A minibinder against a Lentzea alpha/beta hydrolase, mutation by mutation

The target is an alpha/beta hydrolase family protein from Lentzea, possibly a single domain of it, and the binder is a 63-residue miniprotein. Nothing here is measured experimentally: the structures and the effects on binding are all computational predictions.

Target sequence: MTLVLLHPGGADPSAFSPQLDALTGFDVHAPHRVDQATQDHTEMAQETVAFLEKTGPAHLLGCSDGATVALLTAVLRPDLVQRLVVVCGVFHHDGWDPATELTPMHRRSPALTEKDLGKLPNRTLIMIGDDDEVTLEHATAMYRALPNAELAVVPGTSHGLLHEKPALCNAIIVDFLTNDPVPTIAPIRRASA

Starting design: MRDIIFIFESDDRFIRVEESESGTYYSLRVYNNGSDEPLYTKYIRDPKSLSEEKLREFLEKFR

Backbone model:
């Protein structure tokens, strides 16, 4: 199965080094994004759509800025995205803790609404650290707004959760990408999945 | 990635294949000729599955 990785802002695909050993069961591709000072997240999402048109439908995982790009990509072309993983990302810039200094790109990023998320059918895993710059309130709002979402708040980690607890994060990611949710005894959200 | 396995060149692009430090995967980085900035990376398990024919097909598919 094809998996496309979208790296954090100011980084490159090597940011996923702690994940790659666990992902060898996938056909893994990672486009490089350059010159973020002159682009915005909408342009990056359109480039990601073009990349997915060449790979065909794929699982899509984004981290930080890459997670926002992944969300926007899935909104533009849900048919090209299989499962979606949103690691420490926001769907609007108010999702960052008030103490976090936003770049001009973050401030210009298109704001998705909860109604926009409500239309996204893709099975989605949301991951954040419990001491993340993305607030718990924002991740919870995203989880509730998406019709087919799962949530992991990884204890004792921050915005750097993929590097801070890689074994735990990798297990959660691989399980999500390879397995269905287990049937629960008294389902609240997934009664008719 | 310390161990470069090979470089494949075409008219306008080249591919560098390197072994990971763990030895569990290989990185395939695609470049425009004359650039040191990769365009994208593909991660593969076994470089023996790569032939010149497959690499040319890969470059054409992702133009």
């Amino acid at each position: 199965m094809t998996l496309v990785l979208l790296h954090p802002g100011g980084a490159d695909p090597s940011a996923f080094s702690p994940q790659l050993d666990a992902l060898t069961g996938f056909d893994v591709h990672a486009p490089h994004r350059v010159d973020q000072a002159t682009q915005d997240h909408t342009e990056m999402a359109q480039e990601t759509v073009a990349f997915l048109e060449k790979t065909g439908p794929a699982h899509l995982l984004g981290c930080s800025d890459g997670a926002t790009v992944a969300l926007l990509t899935a909104v533009l072309r849900p048919d090209l995205v299989q499962r979606l993983v949103v690691v420490c990302g926001v769907f609007h810039h108010d999702g960052w803790d008030p103490a976090t200094e936003l770049t001009p790109m973050h401030r210009r990023s298109p704001a998705l609404t909860e109604k926009d998320l409500g239309k996204l059918p893709n099975r989605t895993l949301i991951m954040i650290g419990d001491d993340d710059e993305v607030t718990l309130e924002h991740a919870t709002a995203m989880y509730r707004a998406l019709p087919n979402a799962e949530l992991a708040v990884v204890p004792g980690t921050s915005h750097g959760l993929l590097h801070e607890k890689p074994a735990l994060c990798n297990a959660i990611i691989v399980d999500f990408l390879t397995n269905d949710p287990v049937p629960t005894i008294a389902p609240i959200r997934r009664a008719s999945a | 990635m310390r161990d470069i396995i090979f470089i494949f060149e075409s008219d306008d692009r080249f591919i560098r294949v390197e072994e990971s430090e763990s030895g569990t995967y290989y990185s395939l980085r695609v470049y425009n000729n004359g650039s040191d900035e990769p365009l994208y990376t593909k991660y593969i398990r076994d470089p023996k599955s790569l032939s010149e024919e497959k690499l040319r097909e890969f470059l054409e598919k992702f133009r």

The starting design lays its fourth strand alongside a strand of the target. Binder Leu39, Thr41 and Tyr43 make backbone hydrogen bonds with target His32, Ala30 and Val28, respectively. Because side chains alternate along a strand, the interface has two faces.

On one face, binder Tyr43 and Tyr25 rest against target Leu20, while binder Ser22 and Thr24 hydrogen-bond to target Asp21. On the other, binder Tyr40, Lys42 and Phe62 cover a patch that includes target His29, Pro31 and Phe51. This design is the current lead to begin with, and a mutation is carried forward only if it improves on the lead.

Step 1. The Lys61Arg mutant looks like a step backward in predicted binding. Lys61 sits in the binder's helix and only grazes target Lys54. Arginine keeps the positive charge in a broader group, but the mutant cannot be placed reliably on the target, and so faint a contact does not explain the loss.

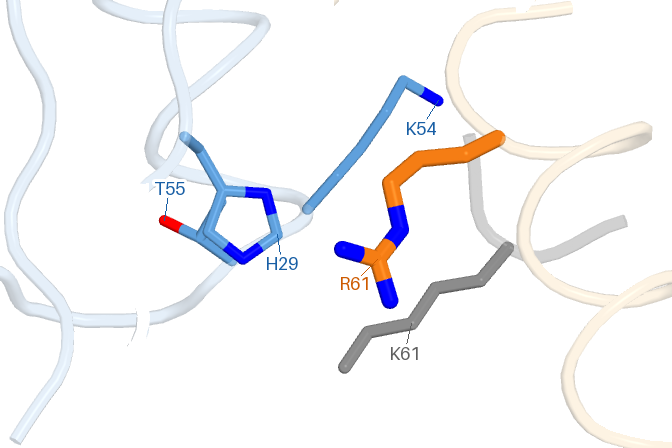
Lys61Arg, laid onto the earlier design's pose, with the old side chain in gray, the new one in orange, and target His29, Lys54 and Thr55 in blue. Throughout, dashed lines are the polar contacts of just the one model drawn; the description keeps to bonds found in a majority of the models.

Step 2. Per the model, binding after Thr41Ile moves downward relative to the current lead. Besides pairing its backbone with target Ala30, this strand residue hydrogen-bonds to target His32. Isoleucine also suits strands, but it is larger and has no hydroxyl. Its contacts are uncertain, so losing the bond to His32 is only a plausible cause.

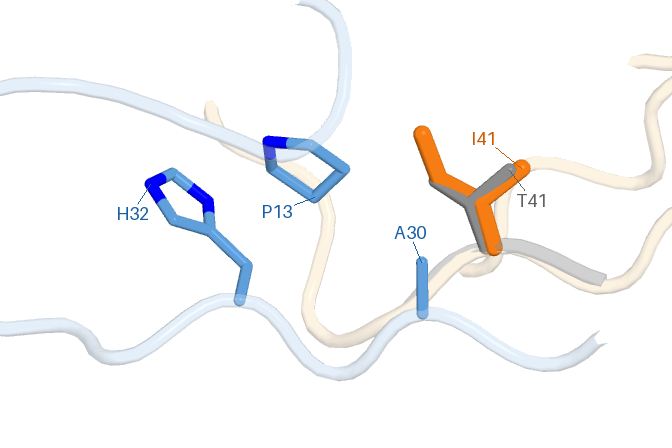
Thr41Ile beside target Pro13, Ala30 and His32.

Step 3. Our calculations indicate that Phe62Ala strongly disfavors complex formation. From the binder's helix, Phe62 packs against target His29, Phe51, Lys54 and Thr55, spanning strand and helix. With alanine, no dependable arrangement emerges. A methyl group is presumably far too small to cover this surface.

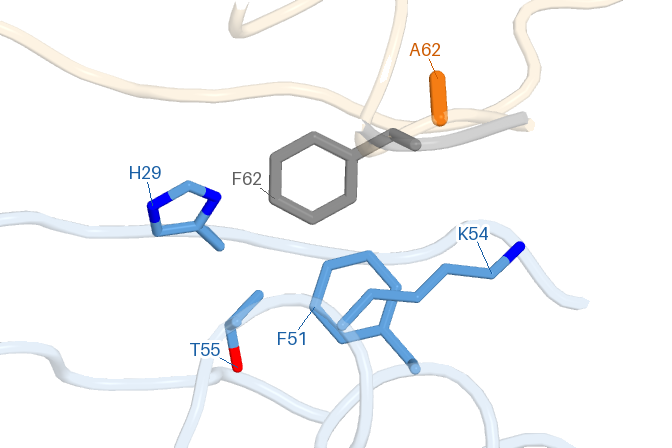
Phe62Ala among target His29, Phe51, Lys54 and Thr55.

Step 4. Honestly, the Phe62His mutant looks like a wash in the prediction. Histidine still meets target Phe51 and Thr55, though no longer His29 or Lys54. Elsewhere, binder Tyr25 stops packing against target Asp21, and binder Arg45 loses its hydrogen bond to the backbone of target Thr24. A flat ring seems sufficient here, even a smaller polar one, but without a gain the lead keeps Phe62.

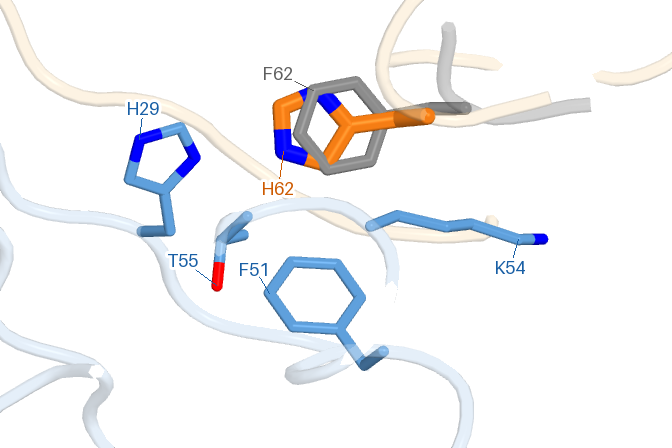
Phe62His with target His29, Phe51, Lys54 and Thr55.

Step 5. Modelled binding after Tyr25Leu moves sharply downward. Tyr25 reaches from a binder loop to lie against Leu20 and Asp21 on a target helix. Leucine is hydrophobic too, yet the model finds no convincing placement for this mutant. That suggests that a partly charged surface needs more than a greasy side chain.

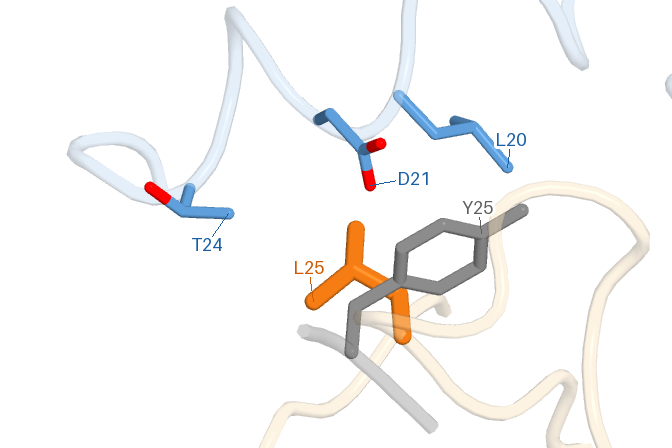
Tyr25Leu next to target Leu20, Asp21 and Thr24.

Step 6. The calculations indicate that Tyr25Phe disfavors binding to the target. The ring that lay against target Leu20 and Asp21 is retained and only the hydroxyl goes, but the bound geometry becomes doubtful. Since the loss is milder than with leucine, both the ring and its polar tip probably contribute.

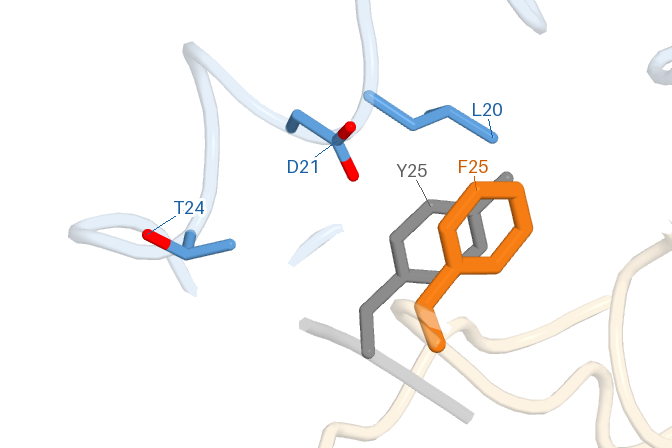
Tyr25Phe with target Leu20, Asp21 and Thr24.

Step 7. The Tyr43His mutant looks like a large predicted setback. On the binder's pairing strand, Tyr43 packs against target Leu20 and Val28 and bonds to the Val28 backbone. Histidine could in principle make the same backbone bond, but its contacts cannot be assigned. Its smaller, more polar ring may cover these hydrophobic residues poorly.

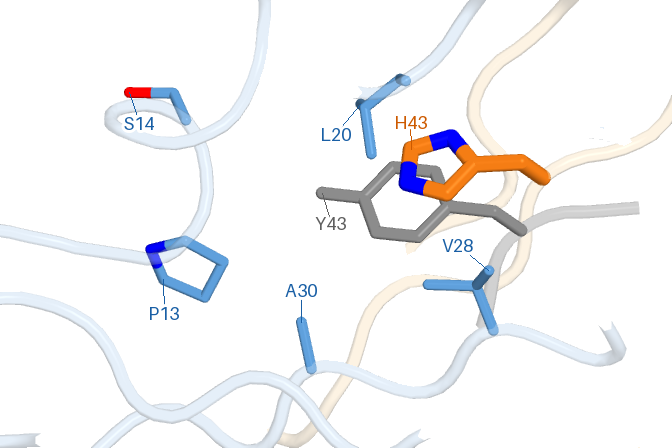
Tyr43His amid target Pro13, Ser14, Leu20, Val28 and Ala30.

Step 8. Per the model, binding after Tyr25Arg falls far below that of the current lead. One might expect arginine to trade the loop tyrosine's packing for a salt bridge with target Asp21, but no trustworthy complex supports that idea. A flexible, charged chain is apparently a poor substitute for a ring against target Leu20.

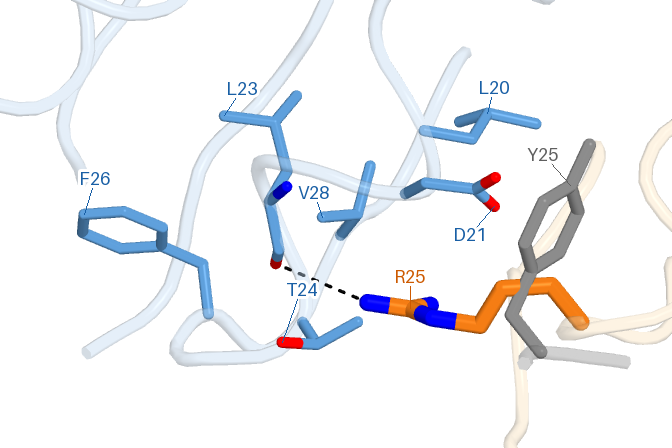
Tyr25Arg with target Leu20, Asp21, Leu23, Thr24, Phe26 and Val28.

Step 9. Our calculations indicate that Tyr43Phe disfavors the complex, though less severely than histidine does. Phenylalanine keeps the six-membered ring that covered target Leu20 and Val28, which may soften the loss. The hydroxyl seems to matter too, but the contacts do not show why: it has no identified partner, and the mutant's position is unsettled.

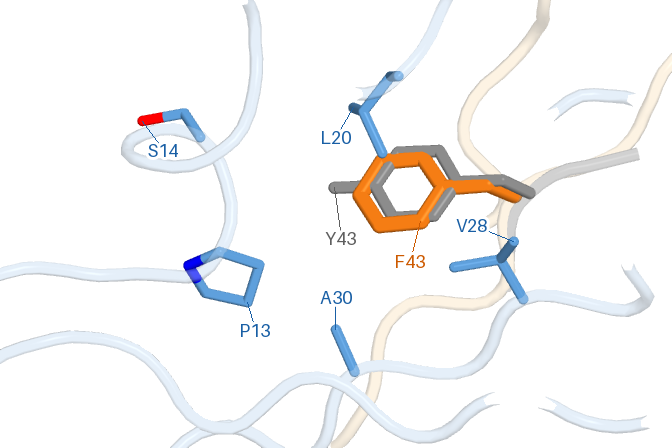
Tyr43Phe near target Pro13, Ser14, Leu20, Val28 and Ala30.

Step 10. The Tyr43Gln mutant looks like a long step backward in computed binding. Glutamine can form hydrogen bonds, but it offers no broad face to replace the ring against target Leu20 and Val28. The model cannot settle on a binding mode, and lost hydrophobic packing is the likely reason.

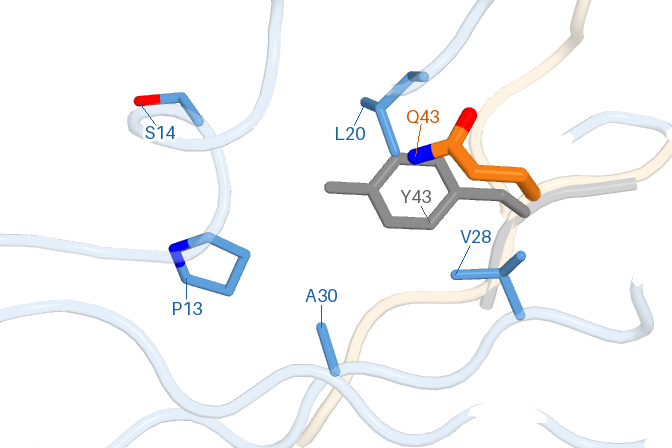
Tyr43Gln, laid onto the earlier design's pose, with target Pro13, Ser14, Leu20, Val28 and Ala30.

Step 11. Predicted binding after Thr41Val moves downward. Valine has nearly the shape of threonine, with a methyl in place of the hydroxyl, so this is a cleaner comparison than isoleucine. Although the new contacts are unknown, the two results together point to the hydrogen bond with target His32 as what this strand position needs.

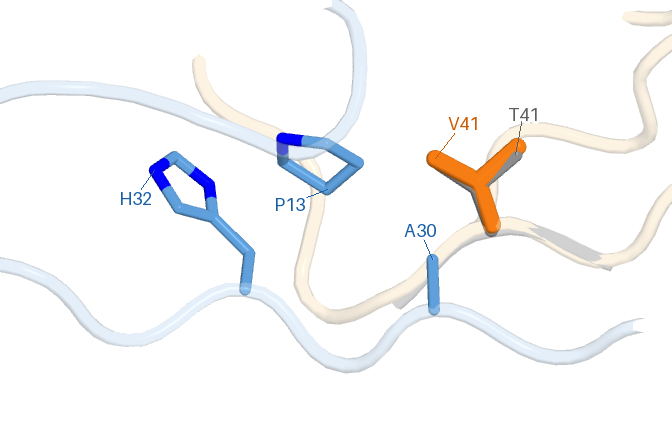
Thr41Val beside target Pro13, Ala30 and His32.

Step 12. The calculations indicate that Tyr43Leu strongly disfavors complex formation. Leucine would seem a natural partner for target Leu20 and Val28, which the tyrosine covers, yet it yields no reliable structure of the complex. Taken with histidine, glutamine and phenylalanine, this suggests that the site needs a large aromatic ring.

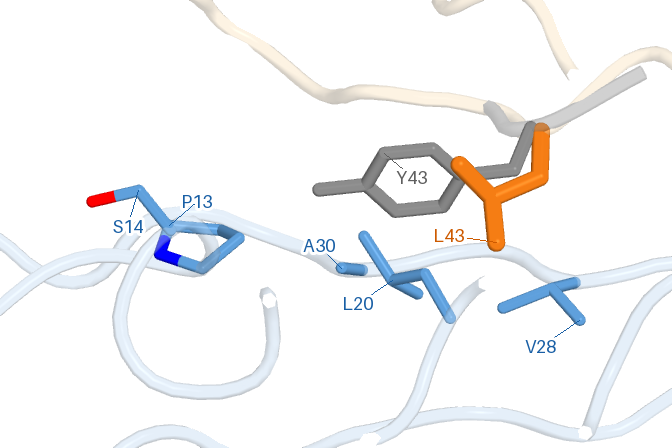
Tyr43Leu, laid onto the earlier design's pose, with target Pro13, Ser14, Leu20, Val28 and Ala30.

Step 13. The Lys42Phe mutant looks like a wash in the model. On the binder's strand, Lys42 forms a salt bridge with target Asp27 and both bonds to and leans against target His29. Phenylalanine keeps only the packing with His29, and binder Tyr25 loses its packing with target Asp21. The polar contacts may be worth little, as is common where water competes, or the ring may compensate. Lys42 stays.

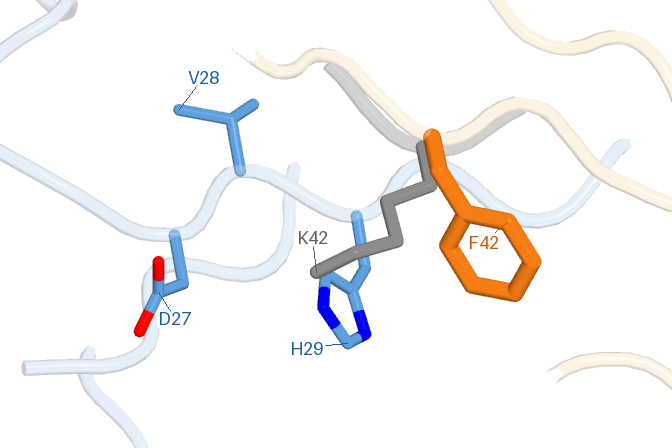
Lys42Phe alongside target Asp27, Val28 and His29.

Step 14. Per the model, binding after Tyr25His moves neither up nor down. Histidine keeps the loop's packing against target Leu20 and makes a hydrogen bond to target Asp21, where tyrosine simply rested. A flat ring bearing a polar group would account for every result at this position, since leucine, phenylalanine and arginine each lack at least one of those features. The lead retains tyrosine.

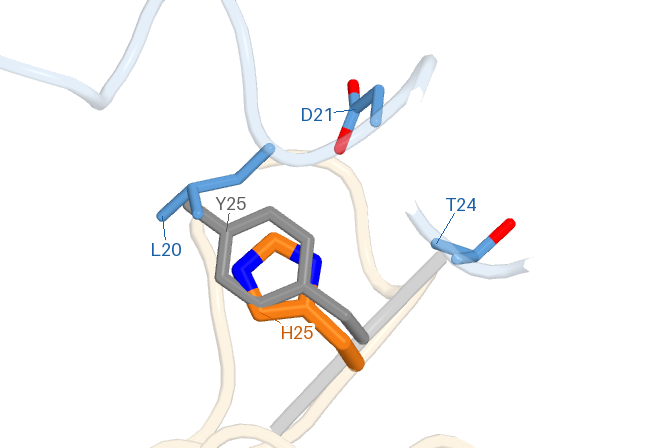
Tyr25His next to target Leu20, Asp21 and Thr24.

Step 15. Our calculations indicate that Tyr40Pro disfavors binding. Tyr40 lies between two of the binder's backbone-paired residues and rests against target Pro31 and Phe51. Proline removes the aromatic ring, lacks a backbone amide hydrogen and tends to distort strands. With no clear placement for the mutant, these possible causes cannot be separated.

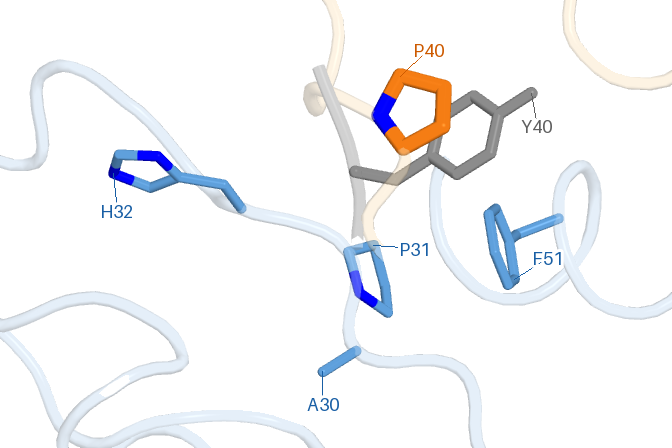
Tyr40Pro with target Ala30, Pro31, His32 and Phe51.

Step 16. Honestly, the Phe58Tyr mutant looks like a step backward in predicted affinity. Phe58, in the binder's helix, only brushes target His29, and the tyrosine version has no well-defined position on the target. The contacts leave this unexplained, though an added hydroxyl might disturb the binder's own packing. The starting design is still the current lead.

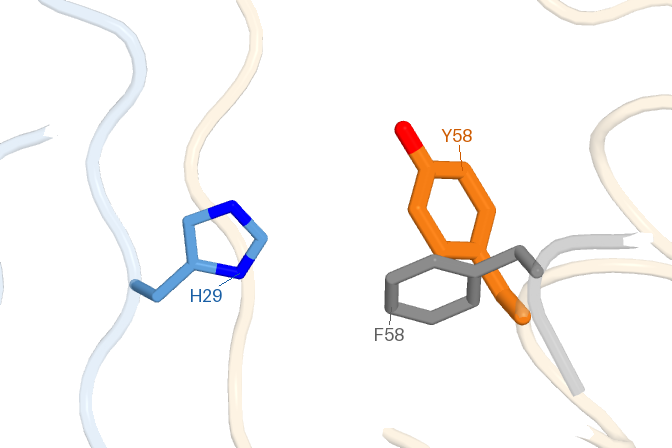
Phe58Tyr near target His29.

Step 17. Modelled binding after Glu37Tyr moves upward. Glu37, in the binder loop just before the pairing strand, has no lasting contact with the target, whereas tyrosine packs against Val34 in a target loop. Binder Tyr25 loses its packing with target Asp21, but the added hydrophobic contact at the rim seems to outweigh that. Glu37Tyr is carried forward into the current lead.

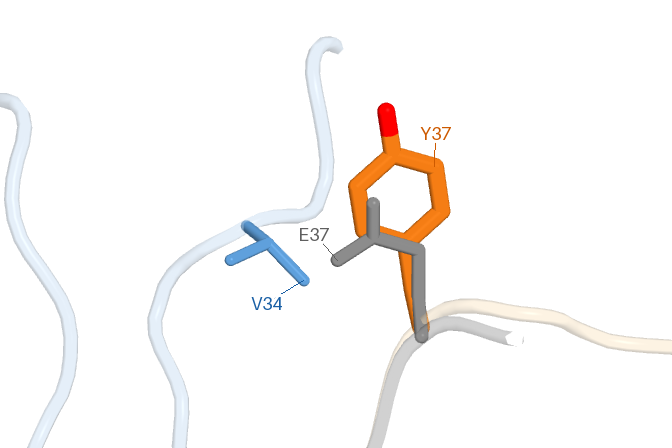
Glu37Tyr beside target Val34.

Step 18. Our calculations indicate that Tyr40Phe, added to this lead, strongly favors complex formation. The ring still rests against target Pro31 and Phe51 and now meets target His29 as well. Elsewhere, binder Tyr37 gains hydrogen bonds to the backbone of target Arg33 and Val34, and binder Tyr25 regains its packing with target Asp21. Removing the hydroxyl may let the ring settle into a largely nonpolar patch and seat the whole strand better. The mutation is kept, though its effect without Tyr37 is untested.

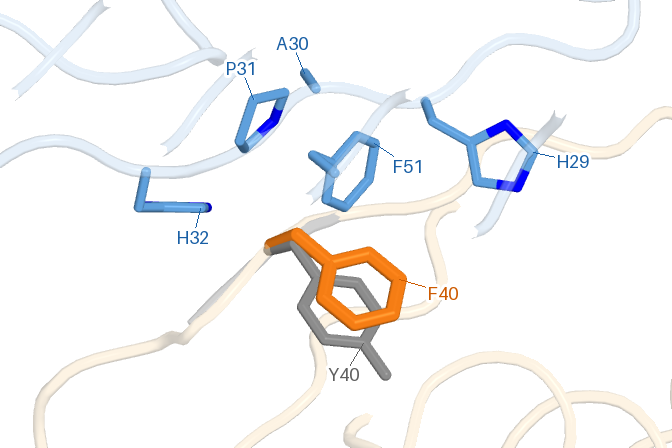
Tyr40Phe among target His29, Ala30, Pro31, His32 and Phe51.

The best design overall is Glu37Tyr + Tyr40Phe, which is predicted to bind far better than the start and has a confidently modelled interface.

Final design: MRDIIFIFESDDRFIRVEESESGTYYSLRVYNNGSDYPLFTKYIRDPKSLSEEKLREFLEKFR

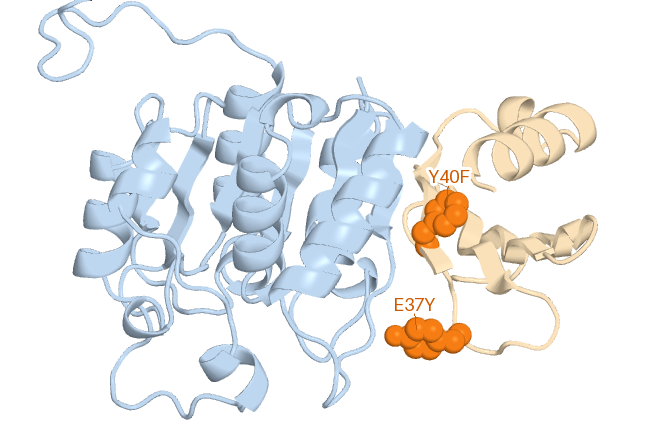
The whole final complex, with the target in pale blue, the binder in pale orange, and the side chains from Glu37Tyr + Tyr40Phe as orange spheres.

For this target, the predictions favor a binder strand that pairs with the backbone from target Val28 to His32, with rings covering the surface on both sides. On the face toward target Leu20, they favor tyrosine at binder position 43 and a polar aromatic residue, tyrosine or histidine, at 25. Threonine is preferred at binder position 41, probably for its hydrogen bond to target His32.

On the face toward target Phe51, they favor phenylalanine at binder position 40 and a ring at 62, where histidine does about as well as phenylalanine. Binder position 42 accepts either lysine or phenylalanine, so its salt bridge appears replaceable. At the rim, tyrosine at binder position 37 extends the interface to target Arg33 and Val34.

The binder changes that the predictions most disfavor are losing the ring at 25 or 62 and putting histidine, glutamine or leucine at 43. They also count against purely hydrophobic branched residues at 41, proline at 40, tyrosine at 58 and arginine at 61. Tyrosine and phenylalanine are not interchangeable on this surface: predicted binding is better with the hydroxyl at binder positions 25 and 43, and better without it at 40 and 58.